Client: The target is peptidase M52 from Pseudomonadota: MNKQKTTLVLGVGNTLLTDEGVGVHVVNRLQEQFAEKPGTTFVDGGTLSFSLAGLLAEHDQLIVVDAARTGNSPGSVVCYEGSDMDRYLTGDRQSVHEVGLTDLLDIARLSDHYPERRALVGIEPENLDWGEQPSAPVAQAVPVAVSQVIGLIDRWAEE

The starting design is a 63-residue minibinder: MARFLPDQRDNPRLRAFFRRAVPRLRRILRDMLDPDPGARGTPEYLHTRDNLEFAADFLGIAP

Structure prediction before any mutation:
């Protein structure tokens, strides 16, 4: 039983921009409900920084929770695993003005720490204006995303 | 966290990655200050400055 893979769950976003902060809200909820889940680290990644590269490298598996535009209705929760995540991020135009998730994954890849199991749990936003509260459909998606993250971790543990 | 990156300082692919990141981050900081010198105290500026310092420290150069 001590062969459990470790998992980093990284919430991404800016909680001052309404639905852009949903990844952080999900991780905060996970931390409240599952603080003692073995082998699992829940982190508020904010708007990301290079300093997170070491944390990624310390874990075997990665789940990222973030607002994601997939063309679905607001509040939809979509999970991209493995190469589906890679493909999604290749098509996602990150700002060239900041450190993005692709930068962190590139560092992991270039240092031979790219997580074997990885997923993006994306929540479709409605509103990205100033505001500290998610929109109603995105707020309702938070418990759905929490369940999806826990389900991924449990499924990965069963292999 | 810093433990991982000291082991990687001689990795030429990571050095090339950060060598590209430094001038990008310097430009971002300059572009924040040009319209508003007060930007130096904002969370956005400080966050980008910290990332520049991280990249420069990895390379062993000044930010």
């Amino acid at each position: 039983m001590n062969k459990q893979k470790t998992t980093l769950v990284l919430g991404v976003g800016n909680t001052l921009l309404t639905d852009e902060g949903v990844g952080v809200h999900v991780v905060n909820r996970l931390q409240e409900q599952f603080a003692e889940k073995p082998g699992t680290t829940f982190v508020d990644g904010g708007t990301l920084s290079f300093s997170l590269a070491g944390l990624l490298a310390e874990h075997d598996q990665l789940i990222v929770v973030d607002a994601a535009r997939t063309g679905n209705s607001p509040g939809s929760v979509v999970c991209y695993e493995g190469s589906d995540m890679d493909r999604y991020l290749t098509g996602d135009r990150q700002s060239v003005h900041e450190v993005g998730l692709t930068d962190l994954l590139d560092i992991a890849r270039l240092s031979d720490h790219y997580p074997e199991r990885r997923a993006l749990v994306g929540i479709e936003p409605e509103n990205l204006d100033w505001g500290e509260q998610p929109s109603a459909p995105v707020a309702q998606a938070v418990p759905v995303a929490v369940s999806q993250v826990i389900g991924l971790i449990d499924r990965w543990a069963e292999e | 966290m810093a433990r991982f990156l000291p082991d990687q300082r001689d990795n030429p692919r990571l050095r090339a990655f950060f060598r590209r990141a430094v001038p990008r981050l310097r430009r971002i900081l300059r572009d924040m200050l040009d319209p508003d010198p007060g930007a130096r105290g904002t969370p956005e500026y400080l966050h980008t400055r910290d990332n520049l310092e991280f990249a420069a420290d990895f390379l062993g150069i000044a930010p």

Where do they meet?

Consultant: Mainly at a hydrophobic patch formed by target F50, I107 and L110, with acidic D103 alongside. The binder's second helix covers it, flanked by the first and fourth. All structures and binding outcomes here are computed predictions, not measurements.

Client: Binder F17, in helix 2, rests against target F50, D103, I107 and L110. Is F17V likely to hurt the interaction?

Consultant: Yes, it is predicted to hurt badly. Of those partners, valine keeps only target I107, probably because it is too short to span the patch.

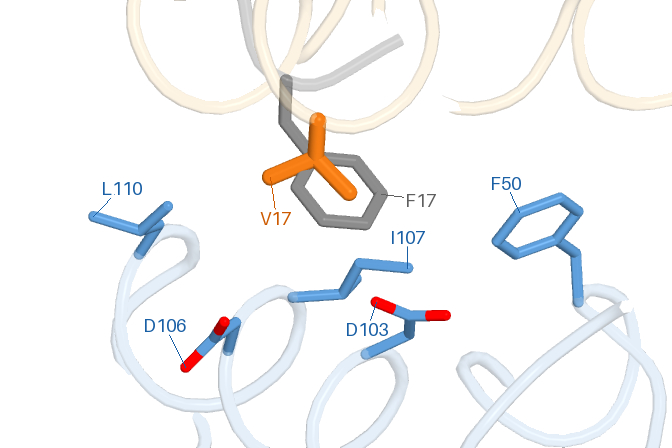
F17V is shown with the old side chain gray, the new one orange, and target F50, D103, D106, I107 and L110 blue. Dashes in these pictures mark polar contacts in a single prediction; a bond that most other predictions lack is treated as absent in the text.

Client: Binder N11 hydrogen-bonds to the backbone of target L110, F17 covers the patch, and A55 touches target F50. Is N11T/F17Y/A55S neutral for binding?

Consultant: No, it is predicted to be very detrimental. No reliable pose emerges. Burying new hydroxyls against a hydrophobic surface may be costly, but no single mutation can be blamed.

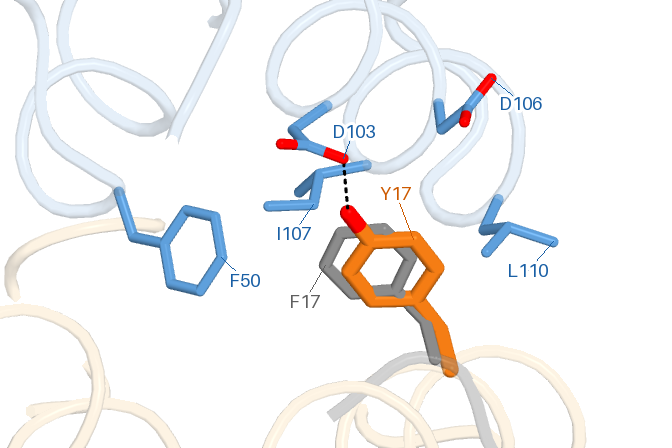
F17Y is shown with target F50, D103, D106, I107 and L110.

Client: Binder L25 contacts target F50, and binder F54 lies against target F50 and S51. Judge L25M/F54K: does binding drop?

Consultant: Yes, predicted binding drops steeply, and the binder's placement becomes uncertain. Trading an aromatic ring for a charge beside target F50 is a plausible cause, though L25M may contribute.

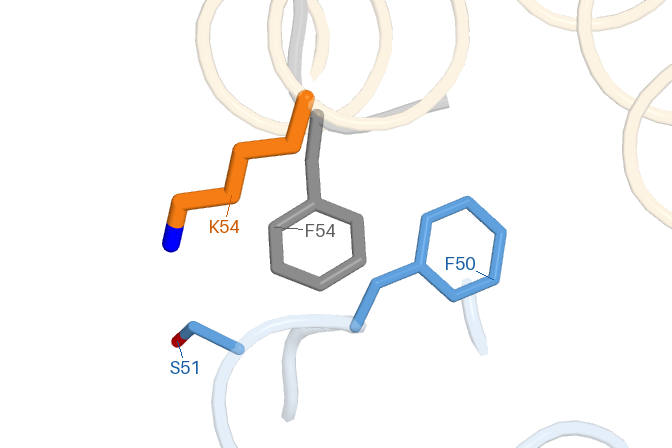
F54K is laid onto the earlier design's pose beside target F50 and S51.

Client: Binder A21, in helix 2, also touches target F50. Could you tell me whether A21H is likely to hurt?

Consultant: No, it is expected to help, and this variant becomes the running best. Histidine keeps that contact and hydrogen-bonds to target D103, although binder H47 loses its bond to target T47. A polar ring seems suited to this boundary between hydrophobic and acidic surface.

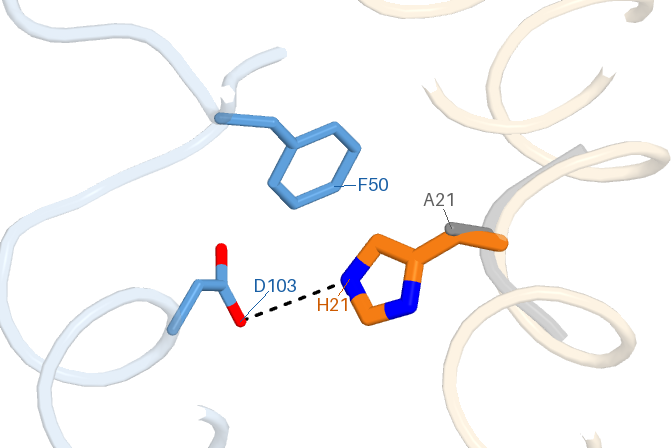
A21H is shown with target F50 and D103.

Client: In that design, binder L25 only grazes target F50, while binder I28 rests on target H97. Is L25F/I28G a neutral change?

Consultant: Yes, about neutral in the prediction, so it is not kept. The phenylalanine reaches target F50, H97 and E98, while glycine nearly loses contact. Binder M32 and E44 pick up target H97, but E44 also nears the like-charged target E98. Gains and losses may cancel.

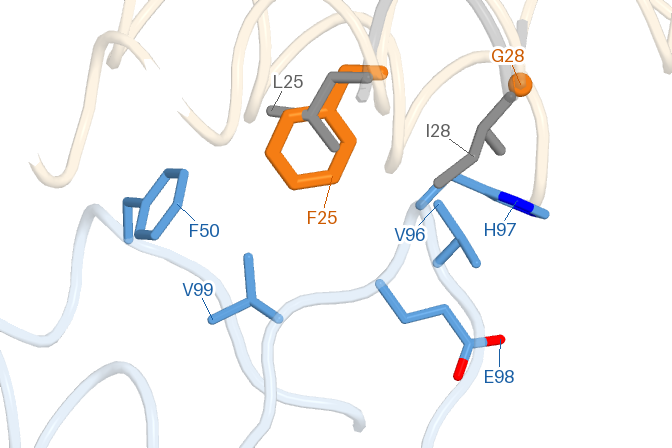
L25F/I28G is shown with target F50, V96, H97, E98 and V99.

Client: Binder A2 skims target S51, G54 and E58, and binder A55 sits against target F50. Does binding drop with A2E/A55R?

Consultant: Yes, modelled binding drops sharply. The glutamate finds no lasting partner. Arginine still touches target F50, but binder H47 loses target L48 and S49, and binder N51 loses target V99. The bulkier side chain may unsettle helix 4, though the mutations' effects cannot be separated.

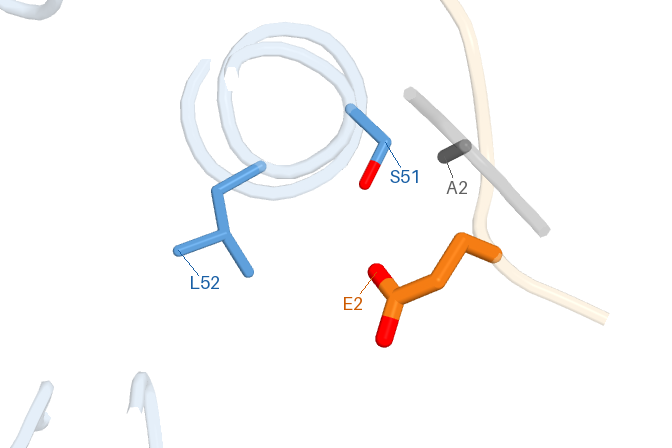
A2E is shown near target S51 and L52, with the old binder laid onto the new pose.

Client: Binder A2 has only those glancing contacts, and P6, in helix 1, has no steady ones. Is A2P/P6R likely to hurt?

Consultant: No, it is predicted to help, giving a new running best. Binder P2 settles on target G54, R6 makes no stable contact, and binder F4 gains target A57, S111 and H113. Binder A55 leaves target F50. Removing a helical proline while stiffening the preceding loop may seat helix 1 better, but credit belongs to the pair.

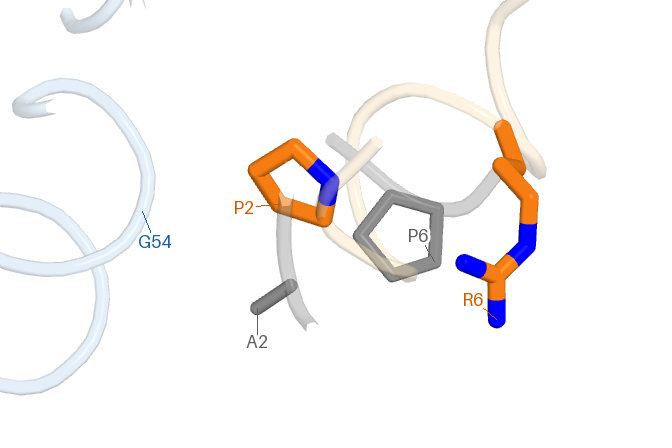
A2P/P6R is shown with target G54, the old binder laid onto the new pose.

Client: Binder Q8 hydrogen-bonds to the backbone of target S111, F18 contacts target F50 and I107, and I28 now touches target E98. Is Q8I/F18M/I28K neutral?

Consultant: No, the computed effect is strongly detrimental. Isoleucine touches target S111 without the hydrogen bond, methionine keeps only target I107, and lysine has no steady partner. Binder H47 and T48 also lose hydrogen bonds to the target. Several losses probably add up.

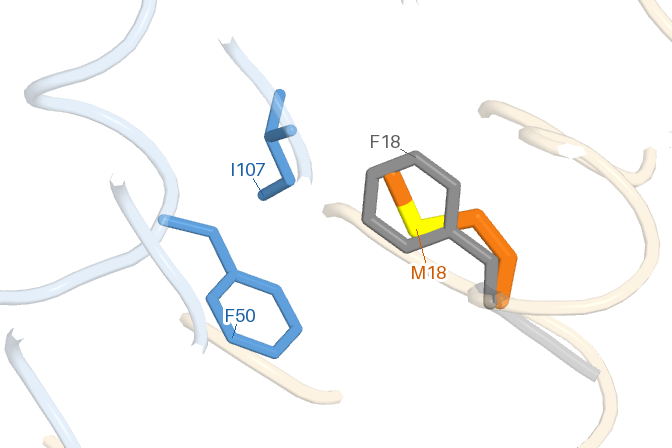
F18M is shown with target F50 and I107.

Client: Binder A62, in the terminal loop, makes no lasting target contact. Judge A62P: does binding drop?

Consultant: No, predicted binding holds steady, and the running best stays. Binder R24 gains a bond to the backbone of target V96, while binder I28 loses target E98. The proline itself stays off the interface, which probably explains the indifference.

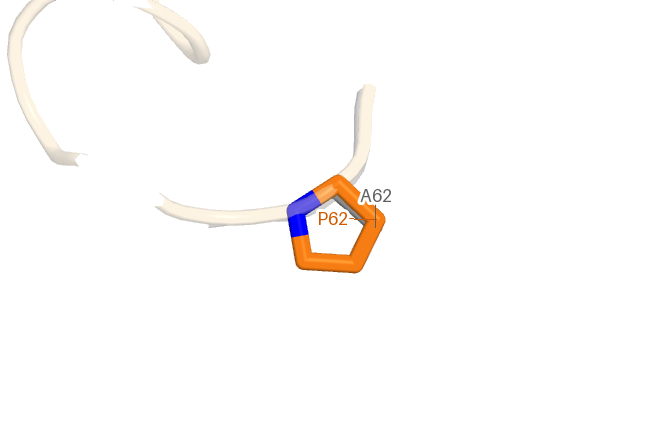
A62P is shown with no target residue close enough to draw.

Client: Binder R13 leans on target L110. Would R13D be likely to hurt?

Consultant: No, the interaction is expected to stay about the same, and the mutation is not kept. Aspartate also touches target L110, suggesting that this contact does not depend on charge.

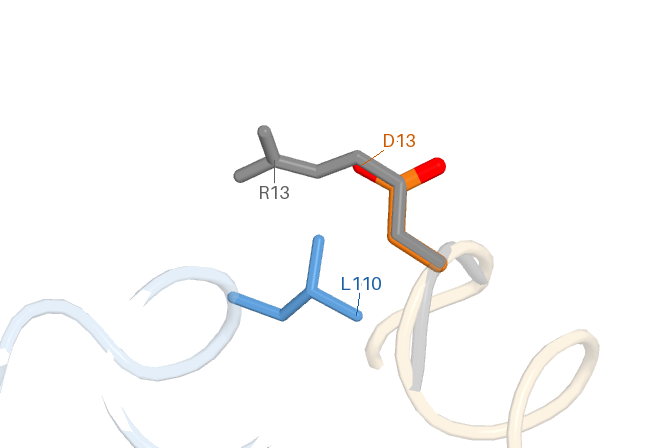
R13D is shown with target L110.

Client: Binder R13, F17 and F18 together cover target F50, D103, D106, I107 and L110. Is R13I/F17N/F18K neutral for binding?

Consultant: No, it is predicted to be highly detrimental, with no dependable pose from which to read contacts. Replacing both central rings with polar side chains probably strips the hydrophobic patch of its cover.

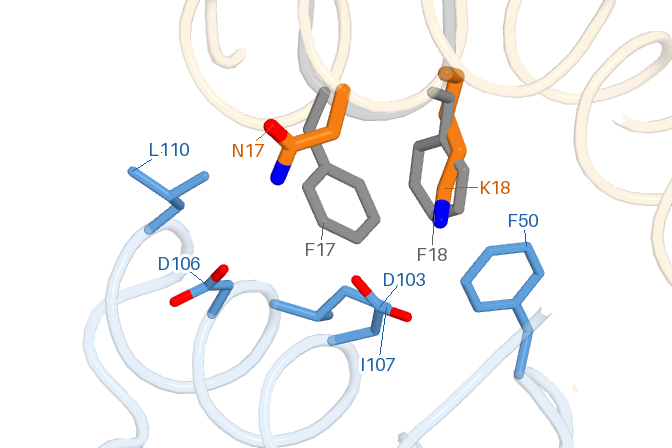
F17N/F18K is laid onto the earlier design's pose beside target F50, D103, D106, I107 and L110.

Client: Binder F4 contacts target A53, G54, A57, S111 and H113, while binder R3 and P23 have no steady partners there. Judge R3Q/F4Y/P23A: does binding drop?

Consultant: No, predicted binding climbs, and this becomes the running best. Tyrosine keeps those contacts except target G54 and hydrogen-bonds to the backbone of target A53. Binder H21 also packs against target D103. Binder Q3 and A23 stay off the interface. The new bond may help, as may removing a proline from helix 2, but neither is isolated.

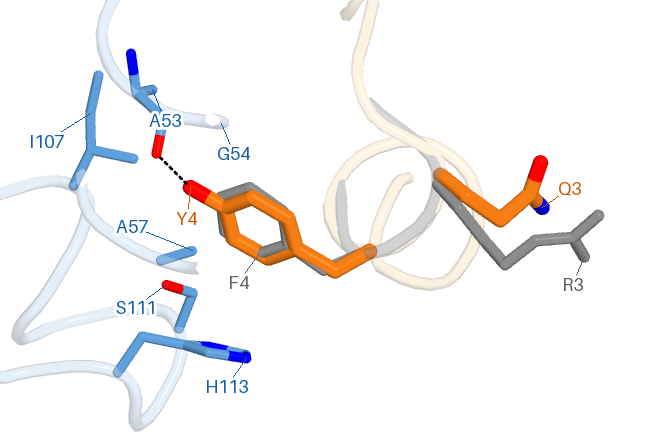
R3Q/F4Y is shown with target A53, G54, A57, I107, S111 and H113.

Client: With binder Y4 now providing that packing and hydrogen bond, is Y4E likely to hurt?

Consultant: Yes, it is expected to hurt. Glutamate still touches target A57 and H113, but loses target A53 and S111 and sits near target E58. Lost ring packing and charge repulsion are both plausible reasons.

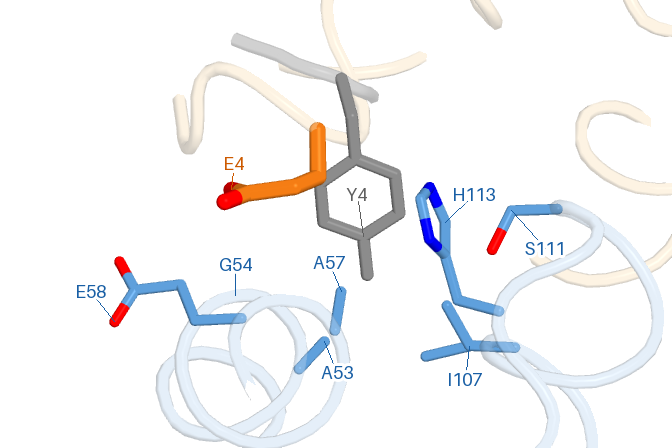
Y4E is shown with target A53, A57, E58, S111 and H113, among others.

Client: Binder L5 touches target I107, and F17 still spans the central patch. Is L5F/F17T a neutral change?

Consultant: No, it is very detrimental in the prediction. Threonine retains only target L110, and the new phenylalanine meets target A53 instead of I107. Binder Y4 and Q8 lose their bonds to the target backbone. Despite some new contacts elsewhere, the result echoes F17V, so losing the central ring is the likelier cause.

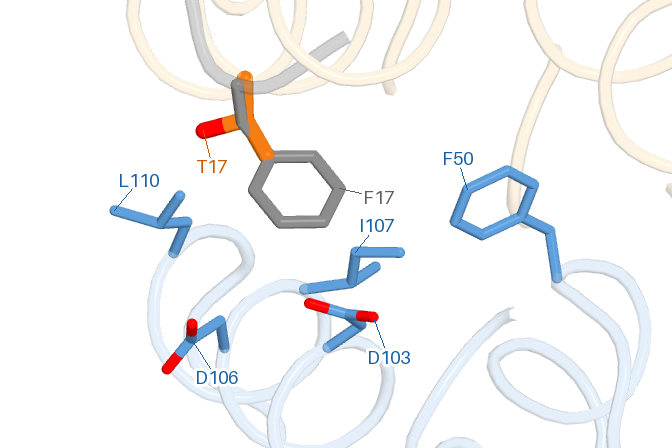
F17T is shown with target F50, D103, D106, I107 and L110.

Client: Binder H47, in helix 4, hydrogen-bonds to the backbone of target L48. Does binding drop with H47K?

Consultant: No, modelled binding holds steady, so histidine stays. Lysine keeps that bond and adds packing and hydrogen bonds with target T47. Either donor seems to suit this loop; the contacts do not explain why the additions bring no gain.

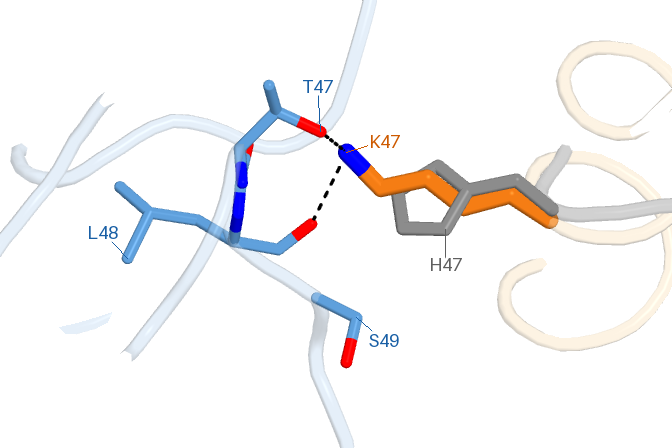
H47K is shown with target T47, L48 and S49.

Client: Binder Y4 bonds to target A53, and binder L14 lies against target I107 and L110. Is Y4I/L14V likely to hurt?

Consultant: Yes, it is predicted to weaken the interaction. Isoleucine contacts target G54, A57, E58 and H113 without the hydrogen bond, and valine trades target I107 for S111. Binder L5 also leaves target I107, and Q8 loses its bond to target S111. Helix 1 may shift in response to either mutation.

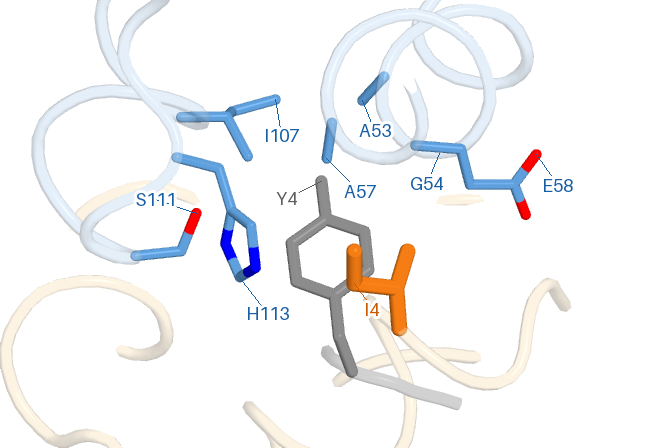
Y4I is shown with target A53, G54, A57, E58 and H113, among others.

Client: Binder R24 touches target V96 and hydrogen-bonds to the backbones of target V96 and E98. Is R24A neutral?

Consultant: Yes, it is computed to be about neutral and is not kept. Alanine loses all those contacts. Bonds from a flexible side chain to a loop may barely repay the cost of ordering it and displacing water.

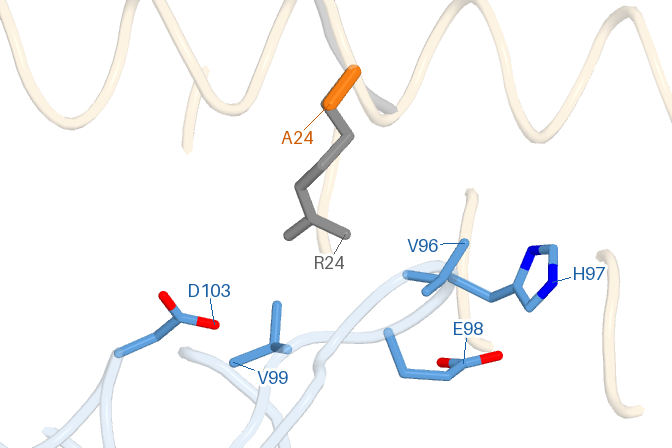
R24A is shown with target V96, H97, E98, V99 and D103.

Client: Which design comes out best overall?

Consultant: The one carrying A2P/R3Q/F4Y/P6R/A21H/P23A, which has a confidently modelled interface and is predicted to bind far better than the start: MPQYLRDQRDNPRLRAFFRRHVARLRRILRDMLDPDPGARGTPEYLHTRDNLEFAADFLGIAP

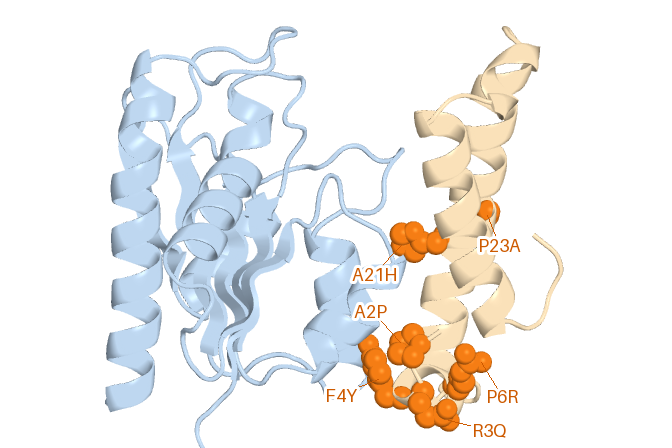
The whole final complex shows the target in pale blue, the binder in pale orange, and side chains that differ from the start as orange spheres.

Client: What does this target want from a binder?

Consultant: The predictions favor broad hydrophobic cover over target F50, I107 and L110, supplied by binder L14, F17, F18 and F54. The case for phenylalanine is clearest at 17, since the others change only in combination. Around that core, they favor rings that both pack and hydrogen-bond: binder H21 against target D103, and Y4 against target A53. Binder Q8, N11 and N51 add bonds to the target backbone, though their individual worth is untested. The favored variants also have proline at loop position 2 and lose it at helical positions 6 and 23.

The predictions argue against small or polar replacements for the core rings, an acid at binder position 4 near target E58, and possibly bulk at 55. Binder positions 13, 24, 47 and 62 tolerate the single mutations tried, so a contact gained or lost at the rim need not change predicted binding.